# Side-chain substitutions in a minibinder against a ferritin/DPS domain protein

The target is a ferritin/DPS domain-containing protein from Flavobacterium.

Target sequence: MAVNETRFGLSKKEITSSTDNLTIILGSEMVFYVKMRNYHWNISGNSFIELHRLIEEQYKKVEFLIDEIAERISKLGGKAIGSMQEFLKNSVLEEAKTTTVGQKEMLEDLWNDHNTMAKKLREFIETIDEETSDLVTVDFLTSVLESHESMGWMLKKYLS

Starting binder sequence: GKEERREEAKQIKDAQLAPLKAQVRAIIKKYGEDDPMAIILVTAVNAQMQGIIAAHKEFLENN

Predicted starting complex, target first:
Amino acid sequence: MAVNETRFGLSKKEITSSTDNLTIILGSEMVFYVKMRNYHWNISGNSFIELHRLIEEQYKKVEFLIDEIAERISKLGGKAIGSMQEFLKNSVLEEAKTTTVGQKEMLEDLWNDHNTMAKKLREFIETIDEETSDLVTVDFLTSVLESHESMGWMLKKYLS
Amino acid sequence: GKEERREEAKQIKDAQLAPLKAQVRAIIKKYGEDDPMAIILVTAVNAQMQGIIAAHKEFLENN
């Protein structure tokens, strides 16, 4: 996603680097959000009440992160993607399978996705920090990373 | 060797950037990113940072 203007003392190249990375995170978070909604609707079995509520808590956090990521793109002069096809194209995460899976598989899938997001966020944070002066985006993505690590840790407790 | 020279250059770059990064963060904490004063001050600091980053990239291309 190319940017034609400078902003905040950042060059066009720096803004493009930050917005390209943010776009991948945005698409990935939307795919993750839909997967969590799916599992929230469809989870069953023992411990249903707390797992139903835990997944809801997590997709609400991801919904908040989605808005913040899209707004950062806009502040940098980029245009946030906004269609399901664009979210899927830019995502490093896969959609939930259409076949119903059990509690353990749902939790493993969510935990693995948090780990994938954390890995990708670390890569983007390093790239932006080493190659640009966009420290606000670095600090913002660090907070997003911390959220995923916390949420993943909570899910891991159910998988031990 | 080549790897040792590159590691030393990275340490110098990081040392040169650290106080400038601290300045940018302090400016944004004080004014907010969108404040006209913050934009003026950050632009000046970012120009210095970009010079250091560009010099480091040129070093890596030649070493």
């Amino acid at each position: 996603m190319a940017v034609n203007e400078t902003r905040f003392g950042l060059s066009k190249k720096e803004i493009t680097s930050s917005t390209d990375n943010l776009t991948i995170i945005l698409g990935s978070e939307m795919v993750f959000y839909v997967k969590m909604r799916n599992y929230h609707w469809n989870i069953s079995g023992n411990s249903f009440i707390e797992l139903h509520r835990l997944i809801e808590e997590q997709y609400k956090k991801v919904e908040f992160l989605i808005d913040e990521i899209a707004e950062r793109i806009s502040k940098l002069g980029g245009k946030a993607i906004g269609s399901m096809q664009e979210f899927l194209k830019n995502s490093v995460l896969e959609e939930a399978k259409t076949t119903t899976v059990g509690q353990k598989e749902m939790l493993e899938d969510l935990w693995n996705d948090h780990n994938t997001m954390a890995k990708k966020l670390r890569e983007f944070i390093e790239t932006i920090d080493e190659e640009t002066s966009d420290l606000v985006t670095v600090d913002f993505l660090t907070s997003v990373l911390e959220s995923h690590e916390s949420m993943g840790w909570m899910l891991k407790k159910y998988l031990s | 060797g080549k790897e040792e020279r590159r590691e030393e250059a990275k340490q110098i770059k990081d040392a040169q950037l650290a106080p400038l990064k601290a300045q940018v963060r302090a400016i944004i904490k004080k004014y907010g990113e969108d404040d006209p004063m913050a934009i003026i001050l950050v632009t000046a600091v970012n120009a210095q940072m970009q010079g250091i980053i560009a010099a480091h990239k040129e070093f890596l291309e030649n070493n």

All structures and outcomes described here are computed predictions, and no binding has been measured.

1. The first mutant is p.Lys21Arg/p.Asn46Thr. In the binder's first helix, Lys21 pairs with target Asp129 and rests against target Leu135. In the second, Asn46 hydrogen-bonds to the backbone of target Gly9 and touches target Ser133. The result is a large predicted loss, and the starting design is kept. No reliable binding arrangement emerges, so neither substitution can be singled out.

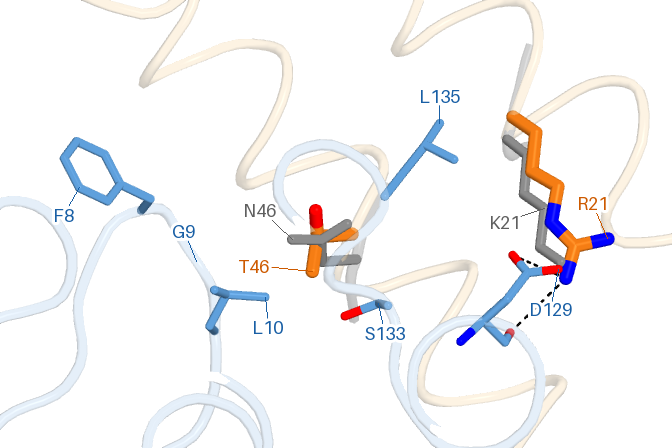
The p.Lys21Arg/p.Asn46Thr sites, with old side chains in gray, new ones in orange and target residues, including Gly9, Asp129, Ser133 and Leu135, in blue. Each close-up shows one of several predicted models, with close polar atoms joined by dashes; the text counts only contacts that most of the models share.

2. Mutant p.Ile39His/p.Asn46Thr pairs the same threonine with a substitution at Ile39, a second-helix residue lying against target Phe8. It is predicted to bind far more tightly and becomes the best design so far. His39 keeps the ring contact and hydrogen-bonds to the backbone of target Thr6, while Thr46 bonds to that of Phe8. Binder Val42 also meets Phe8, and binder Asp34 pairs with target Lys75. A better fit to this target loop probably helps, though the credit cannot be divided. Since Thr46 is tolerated here, suspicion for the previous loss falls on binder Arg21.

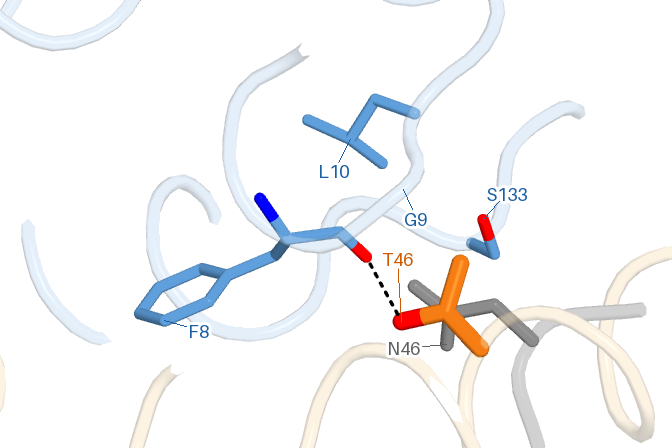
The p.Asn46Thr substitution beside target Phe8, Gly9, Leu10 and Ser133.

3. In p.Asp14Arg, the residue replaced is a first-helix aspartate close to the similarly charged target Glu130. Predicted affinity increases, and the arginine is carried forward. Binder Arg14 forms a salt bridge with Glu130. Turning a repulsion into an attraction is the likely reason for the gain.

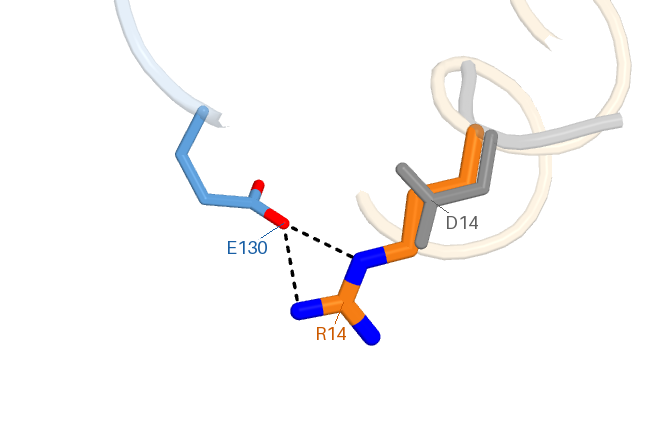
The p.Asp14Arg substitution beside target Glu130.

4. Mutant p.Thr43Met/p.Gln50Glu alters the second helix, where Thr43 touches target Phe8 and Gln50 hydrogen-bonds to target Glu14 and the Gly9 backbone. Predicted affinity decreases sharply, and both substitutions are dropped. The binder cannot be placed with confidence. Glutamate lacks glutamine's hydrogen-bond donor and would bring a negative charge up to Glu14, although the longer methionine may also be responsible.

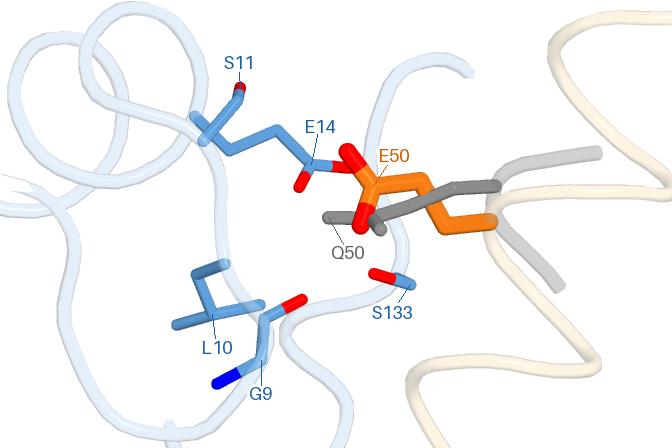
The p.Gln50Glu substitution with target Gly9, Ser11, Glu14 and Ser133.

5. Next comes p.Arg25Leu/p.Asp34Glu. Arg25, in the first helix, lies against target Leu135 and pairs with target Asp139. Asp34, in the loop between the binder's helices, forms salt bridges with target Arg7 and Lys75. This mutant is predicted to bind much more weakly and is set aside. Its position on the target is uncertain. Leucine cannot form an ion pair, and glutamate carries its charge farther out than aspartate, so either could be the cause.

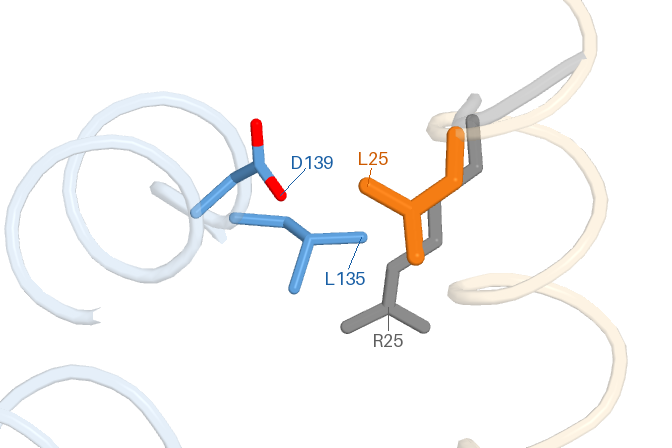
The p.Arg25Leu substitution beside target Leu135 and Asp139.

6. In p.Lys13Gln/p.Ile53Lys, first-helix Lys13 starts out bound to both the side chain and backbone of target Glu130, and second-helix Ile53 sits against target Thr132 and Ser133. A large predicted loss leaves the best design so far unchanged. Lys53 keeps those contacts and adds hydrogen bonds to the backbones of target Asp129 and Thr132. However, Gln13 makes no lasting contact, and binder Arg14 also lets go of Glu130. The new bonds apparently do not make up for the lost ion pairs.

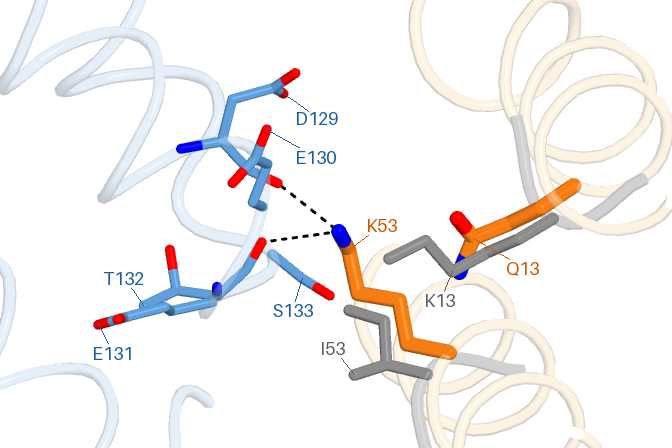
The p.Lys13Gln/p.Ile53Lys sites along target Asp129 to Ser133.

7. Mutant p.Glu33Asp/p.Thr43Tyr shortens the binder's loop glutamate, which forms salt bridges with target Arg7, Arg72 and Lys75, and enlarges Thr43 beside target Phe8. Binding is predicted to be far weaker, so neither is retained. There is no dependable model of the complex. Aspartate may fall short of the basic cluster, or tyrosine may crowd the target loop.

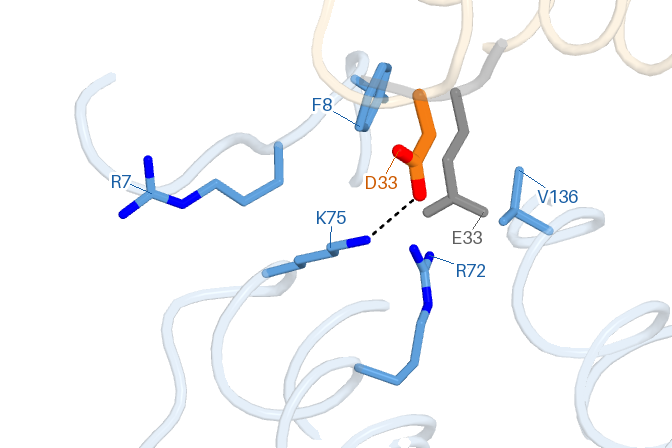
The p.Glu33Asp substitution with target Arg7, Phe8, Arg72 and Lys75.

8. With p.Lys13Tyr/p.Glu33Gln, the binder exchanges the lysine that holds target Glu130 and the glutamate that holds target Arg7, Arg72 and Lys75. Predicted affinity decreases steeply, and the mutant is discarded. Again no binding arrangement is well supported. Both replacements are neutral, so salt bridges at separate parts of the interface would go together, and their shares of the loss are unknown.

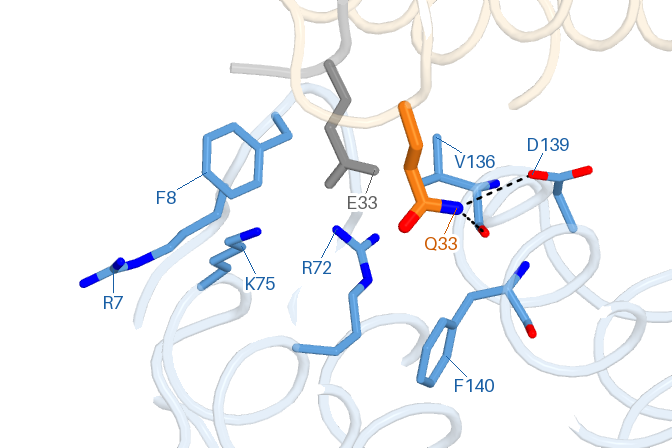
The p.Glu33Gln substitution with target Arg7, Arg72, Lys75 and nearby residues.

9. The substitution p.Ile28Leu swaps one isomer for another in the first helix, where Ile28 nestles against target Phe8 and Val136. The mutant is predicted to bind more weakly, and isoleucine stays. Leu28 only grazes those residues, and binder Glu33 loses its bridge to target Lys75. Size and hydrophobicity hardly change, which suggests that isoleucine's branch near the backbone fits this surface better.

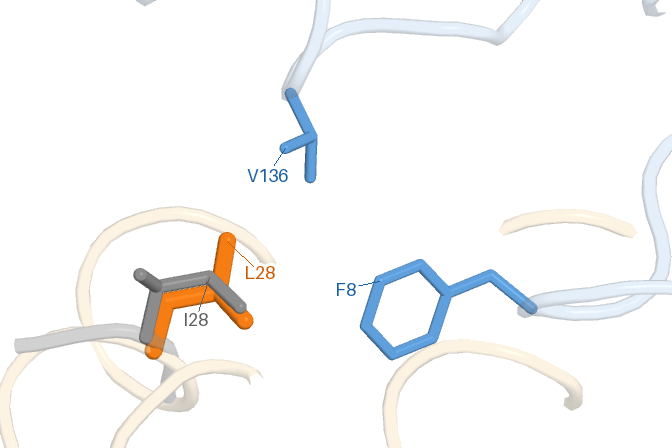
The p.Ile28Leu substitution beside target Phe8 and Val136.

10. Mutant p.Arg14Met/p.Glu33Asp replaces the arginine paired with target Glu130 and the glutamate paired with target Arg7, Arg72 and Lys75. The predicted loss is large, and the best design so far stands. Met14 has no persistent partner, and binder Lys13 loses its bridge to Glu130, although binder Lys10 picks one up. Asp33 touches target Phe8 but no longer pairs with the basic cluster. The right charge seems insufficient without the reach, though the missing arginine may contribute as well.

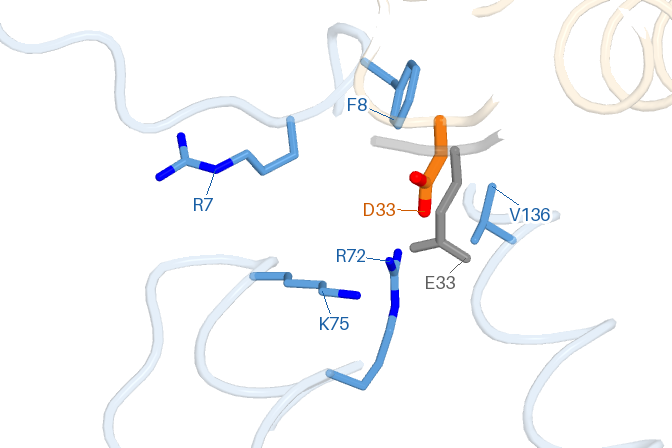
The p.Glu33Asp substitution with target Arg7, Phe8, Arg72, Lys75 and Val136.

11. In p.Arg25Gln/p.Met49Leu, the old residues are Arg25, which contacts target Leu135 and Asp139, and second-helix Met49, which lies against target Ser133. Predicted affinity decreases greatly, and neither substitution is kept. The binder has no well-defined placement. Glutamine cannot supply the charge that pairs with Asp139, but the shorter, branched leucine might also fit poorly.

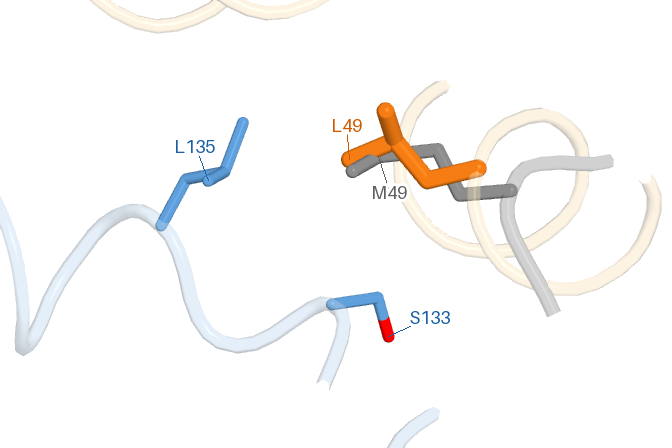
The p.Met49Leu substitution beside target Ser133 and Leu135.

12. Mutant p.Gly1Ser/p.Ile53Leu changes the binder's first residue, which has no stable contact with the target, and the isoleucine against target Thr132 and Ser133. The outcome is a predicted gain, making this the best design so far. Leu53 extends the contact to target Glu131, and binder Lys21 adds a hydrogen bond to the backbone of target Asp129. Ser1 remains unengaged, so leucine's shape is the likelier cause, although it is not tested alone.

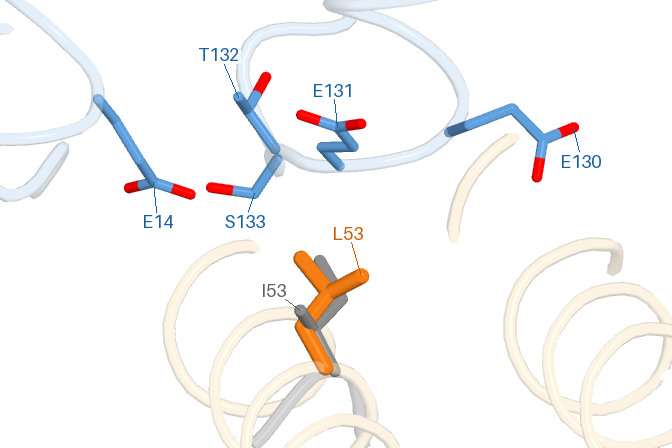
The p.Ile53Leu substitution with target Glu131, Thr132, Ser133 and nearby residues.

13. In p.Lys2Arg/p.His39Tyr, Lys2 at the start of the first helix has no regular target partner, while His39 at this stage rests against target Arg7 and Phe8. Binding is predicted to be weaker, and both are rejected. Arg2 also stays free. Tyr39 keeps Phe8 but touches target Val3 in place of Arg7, and binder Glu33 parts from target Lys75. The larger ring may sit less well beside the target loop.

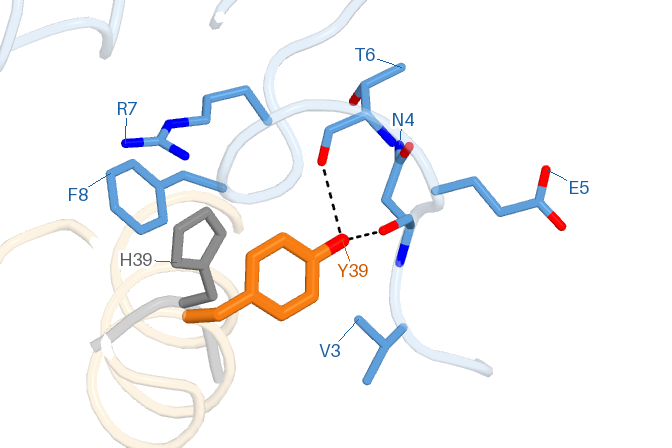
The p.His39Tyr substitution along target Val3 to Phe8.

14. Mutant p.Arg25Lys/p.Ala38Gly alters the arginine on target Leu135 and Asp139, along with a second-helix alanine that just brushes target Phe8. It is predicted to bind far more weakly and is not carried forward. Lys25 still touches Leu135 but misses Asp139, and Gly38 makes no consistent contact. Binder Glu33 and Asp34 lose bridges to target Arg7 and Lys75, respectively. Arginine's longer reach may be needed, and glycine may also loosen the helix next to the binder's loop.

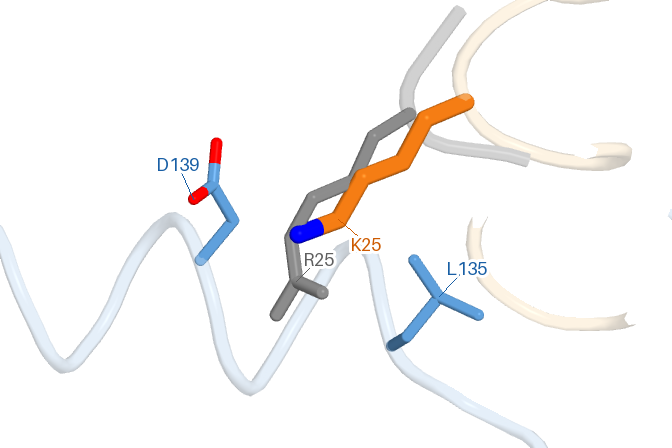
The p.Arg25Lys substitution beside target Leu135 and Asp139.

15. Mutant p.Thr43Trp/p.Thr46Asp replaces neighboring binder threonines that both touch target Phe8, with Thr46 also bonded to its backbone. A large predicted loss follows, and the threonines stay. The binder shifts on the target. Trp43 lies against target Gly9, and Asp46 hydrogen-bonds to target Ser133 but sits near the negative target Glu14. Binder Glu33 loses target Arg7 and Lys75. Added bulk and charge repulsion could both drive the displacement.

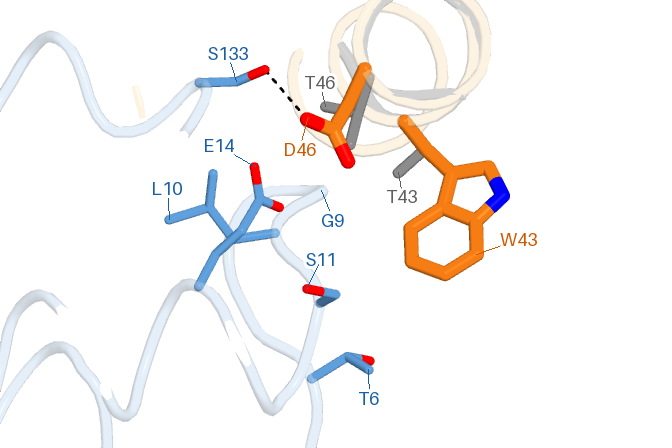
The p.Thr43Trp/p.Thr46Asp sites with target Gly9, Glu14 and Ser133, with the old binder laid onto the new pose.

16. The substitution p.Lys57Gln neutralizes a second-helix lysine that lies near the positive charge of target Lys13. Predicted affinity is essentially unchanged, and the lysine is retained. Gln57 finds no lasting target contact. The repulsion probably costs little, perhaps because flexible lysines at the rim of an interface can turn away into the solvent.

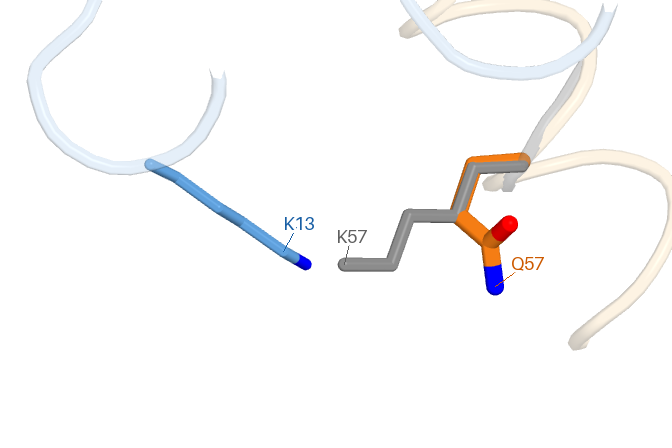
The p.Lys57Gln substitution beside target Lys13.

17. In p.Lys21Glu, the charge is reversed on the binder lysine that lies against target Leu135 and binds both the side chain and backbone of target Asp129. Predicted affinity decreases markedly, and Lys21 stays. No credible binding arrangement remains. Glutamate would repel Asp129 and cannot donate the hydrogen bond. The earlier loss in the mutant carrying Arg21 hints that lysine's shape matters as well as its charge.

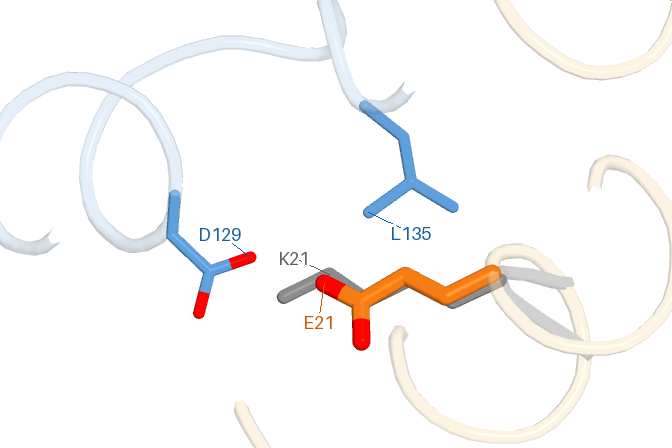
The p.Lys21Glu substitution beside target Asp129 and Leu135, with the mutant laid onto the earlier design's pose.

18. Mutant p.Glu33Ala/p.His39Tyr trims the glutamate held by target Arg7, Arg72 and Lys75 and enlarges the histidine against target Arg7 and Phe8. It is predicted to bind much more weakly and is dropped. Ala33 only skims target Val136, and Tyr39 keeps just Phe8. Binder Arg25 leaves target Leu135 and Asp139, and binder Asp34 loses Arg7. The earlier Tyr39 mutant has a smaller predicted loss, which points to removal of the glutamate as the added cost.

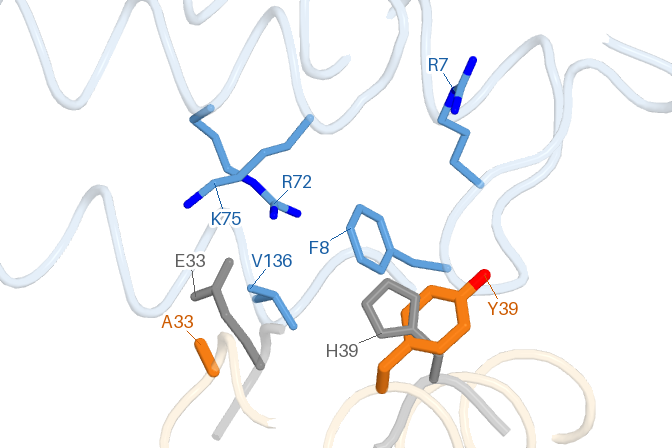
The p.Glu33Ala/p.His39Tyr sites with target Arg7, Phe8, Arg72, Lys75 and Val136.

19. In p.Val45Leu/p.Thr46Asn, second-helix Val45 has no sustained target contact, while Thr46 rests against target Phe8 and bonds to its backbone. The predicted loss is large, and neither substitution is adopted. Leu45 makes no stable contact either. Asn46 keeps the hydrogen bond but touches target Ser133 instead of Phe8, and binder His39 loses target Arg7. Threonine's nonpolar contact with Phe8 may therefore matter, though an indirect effect of leucine cannot be excluded.

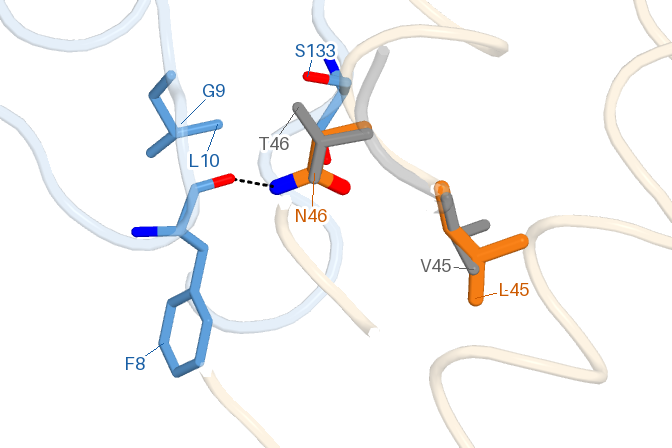
The p.Val45Leu/p.Thr46Asn sites with target Phe8, Gly9, Leu10 and Ser133.

The best design overall is mutant 12, which differs from the start by p.Gly1Ser/p.Asp14Arg/p.Ile39His/p.Asn46Thr/p.Ile53Leu. It is predicted to bind far more tightly than the starting design, and its interface is modelled with confidence.

Final binder sequence: SKEERREEAKQIKRAQLAPLKAQVRAIIKKYGEDDPMAHILVTAVTAQMQGILAAHKEFLENN

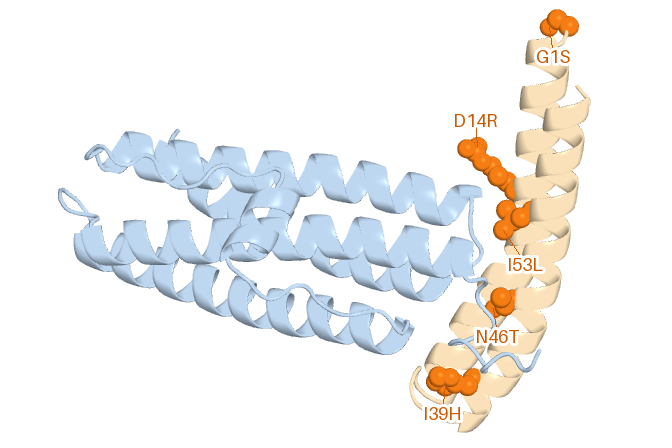
The whole final complex, with the target in pale blue, the binder in pale orange and the side chains that differ from the start as orange spheres.

The predictions favor a binder that meets this target's charges with side chains of opposite sign and suitable length. The first helix presents Lys13 and Arg14 to target Glu130, Lys21 to target Asp129 and Arg25 to target Asp139. The binder's loop presents Glu33 and Asp34 to the basic patch formed by target Arg7, Arg72 and Lys75. Single substitutions support the positive charges at binder positions 14 and 21, while the evidence for the others comes from paired substitutions.

Between these ion pairs, the predictions favor a close fit. Binder Val24 and Ile28 cover target Leu135 and Val136, with isoleucine preferred to leucine at 28. Binder His39, Val42, Thr43 and Thr46 gather around target Phe8, and binder Thr46 and Gln50 hydrogen-bond to the backbone of that loop. Binder Met49 and Leu53 lie along the target stretch from Glu131 to Ser133.

The changes to avoid, on this computed evidence, are acids facing target Glu14, Asp129 or Glu130, shortened or neutral side chains at binder positions 25 and 33, and bulkier ones at 39 and 43. Even swaps that conserve charge or hydrophobicity can bring a predicted loss, whereas removing the like charge at binder position 57 makes little predicted difference.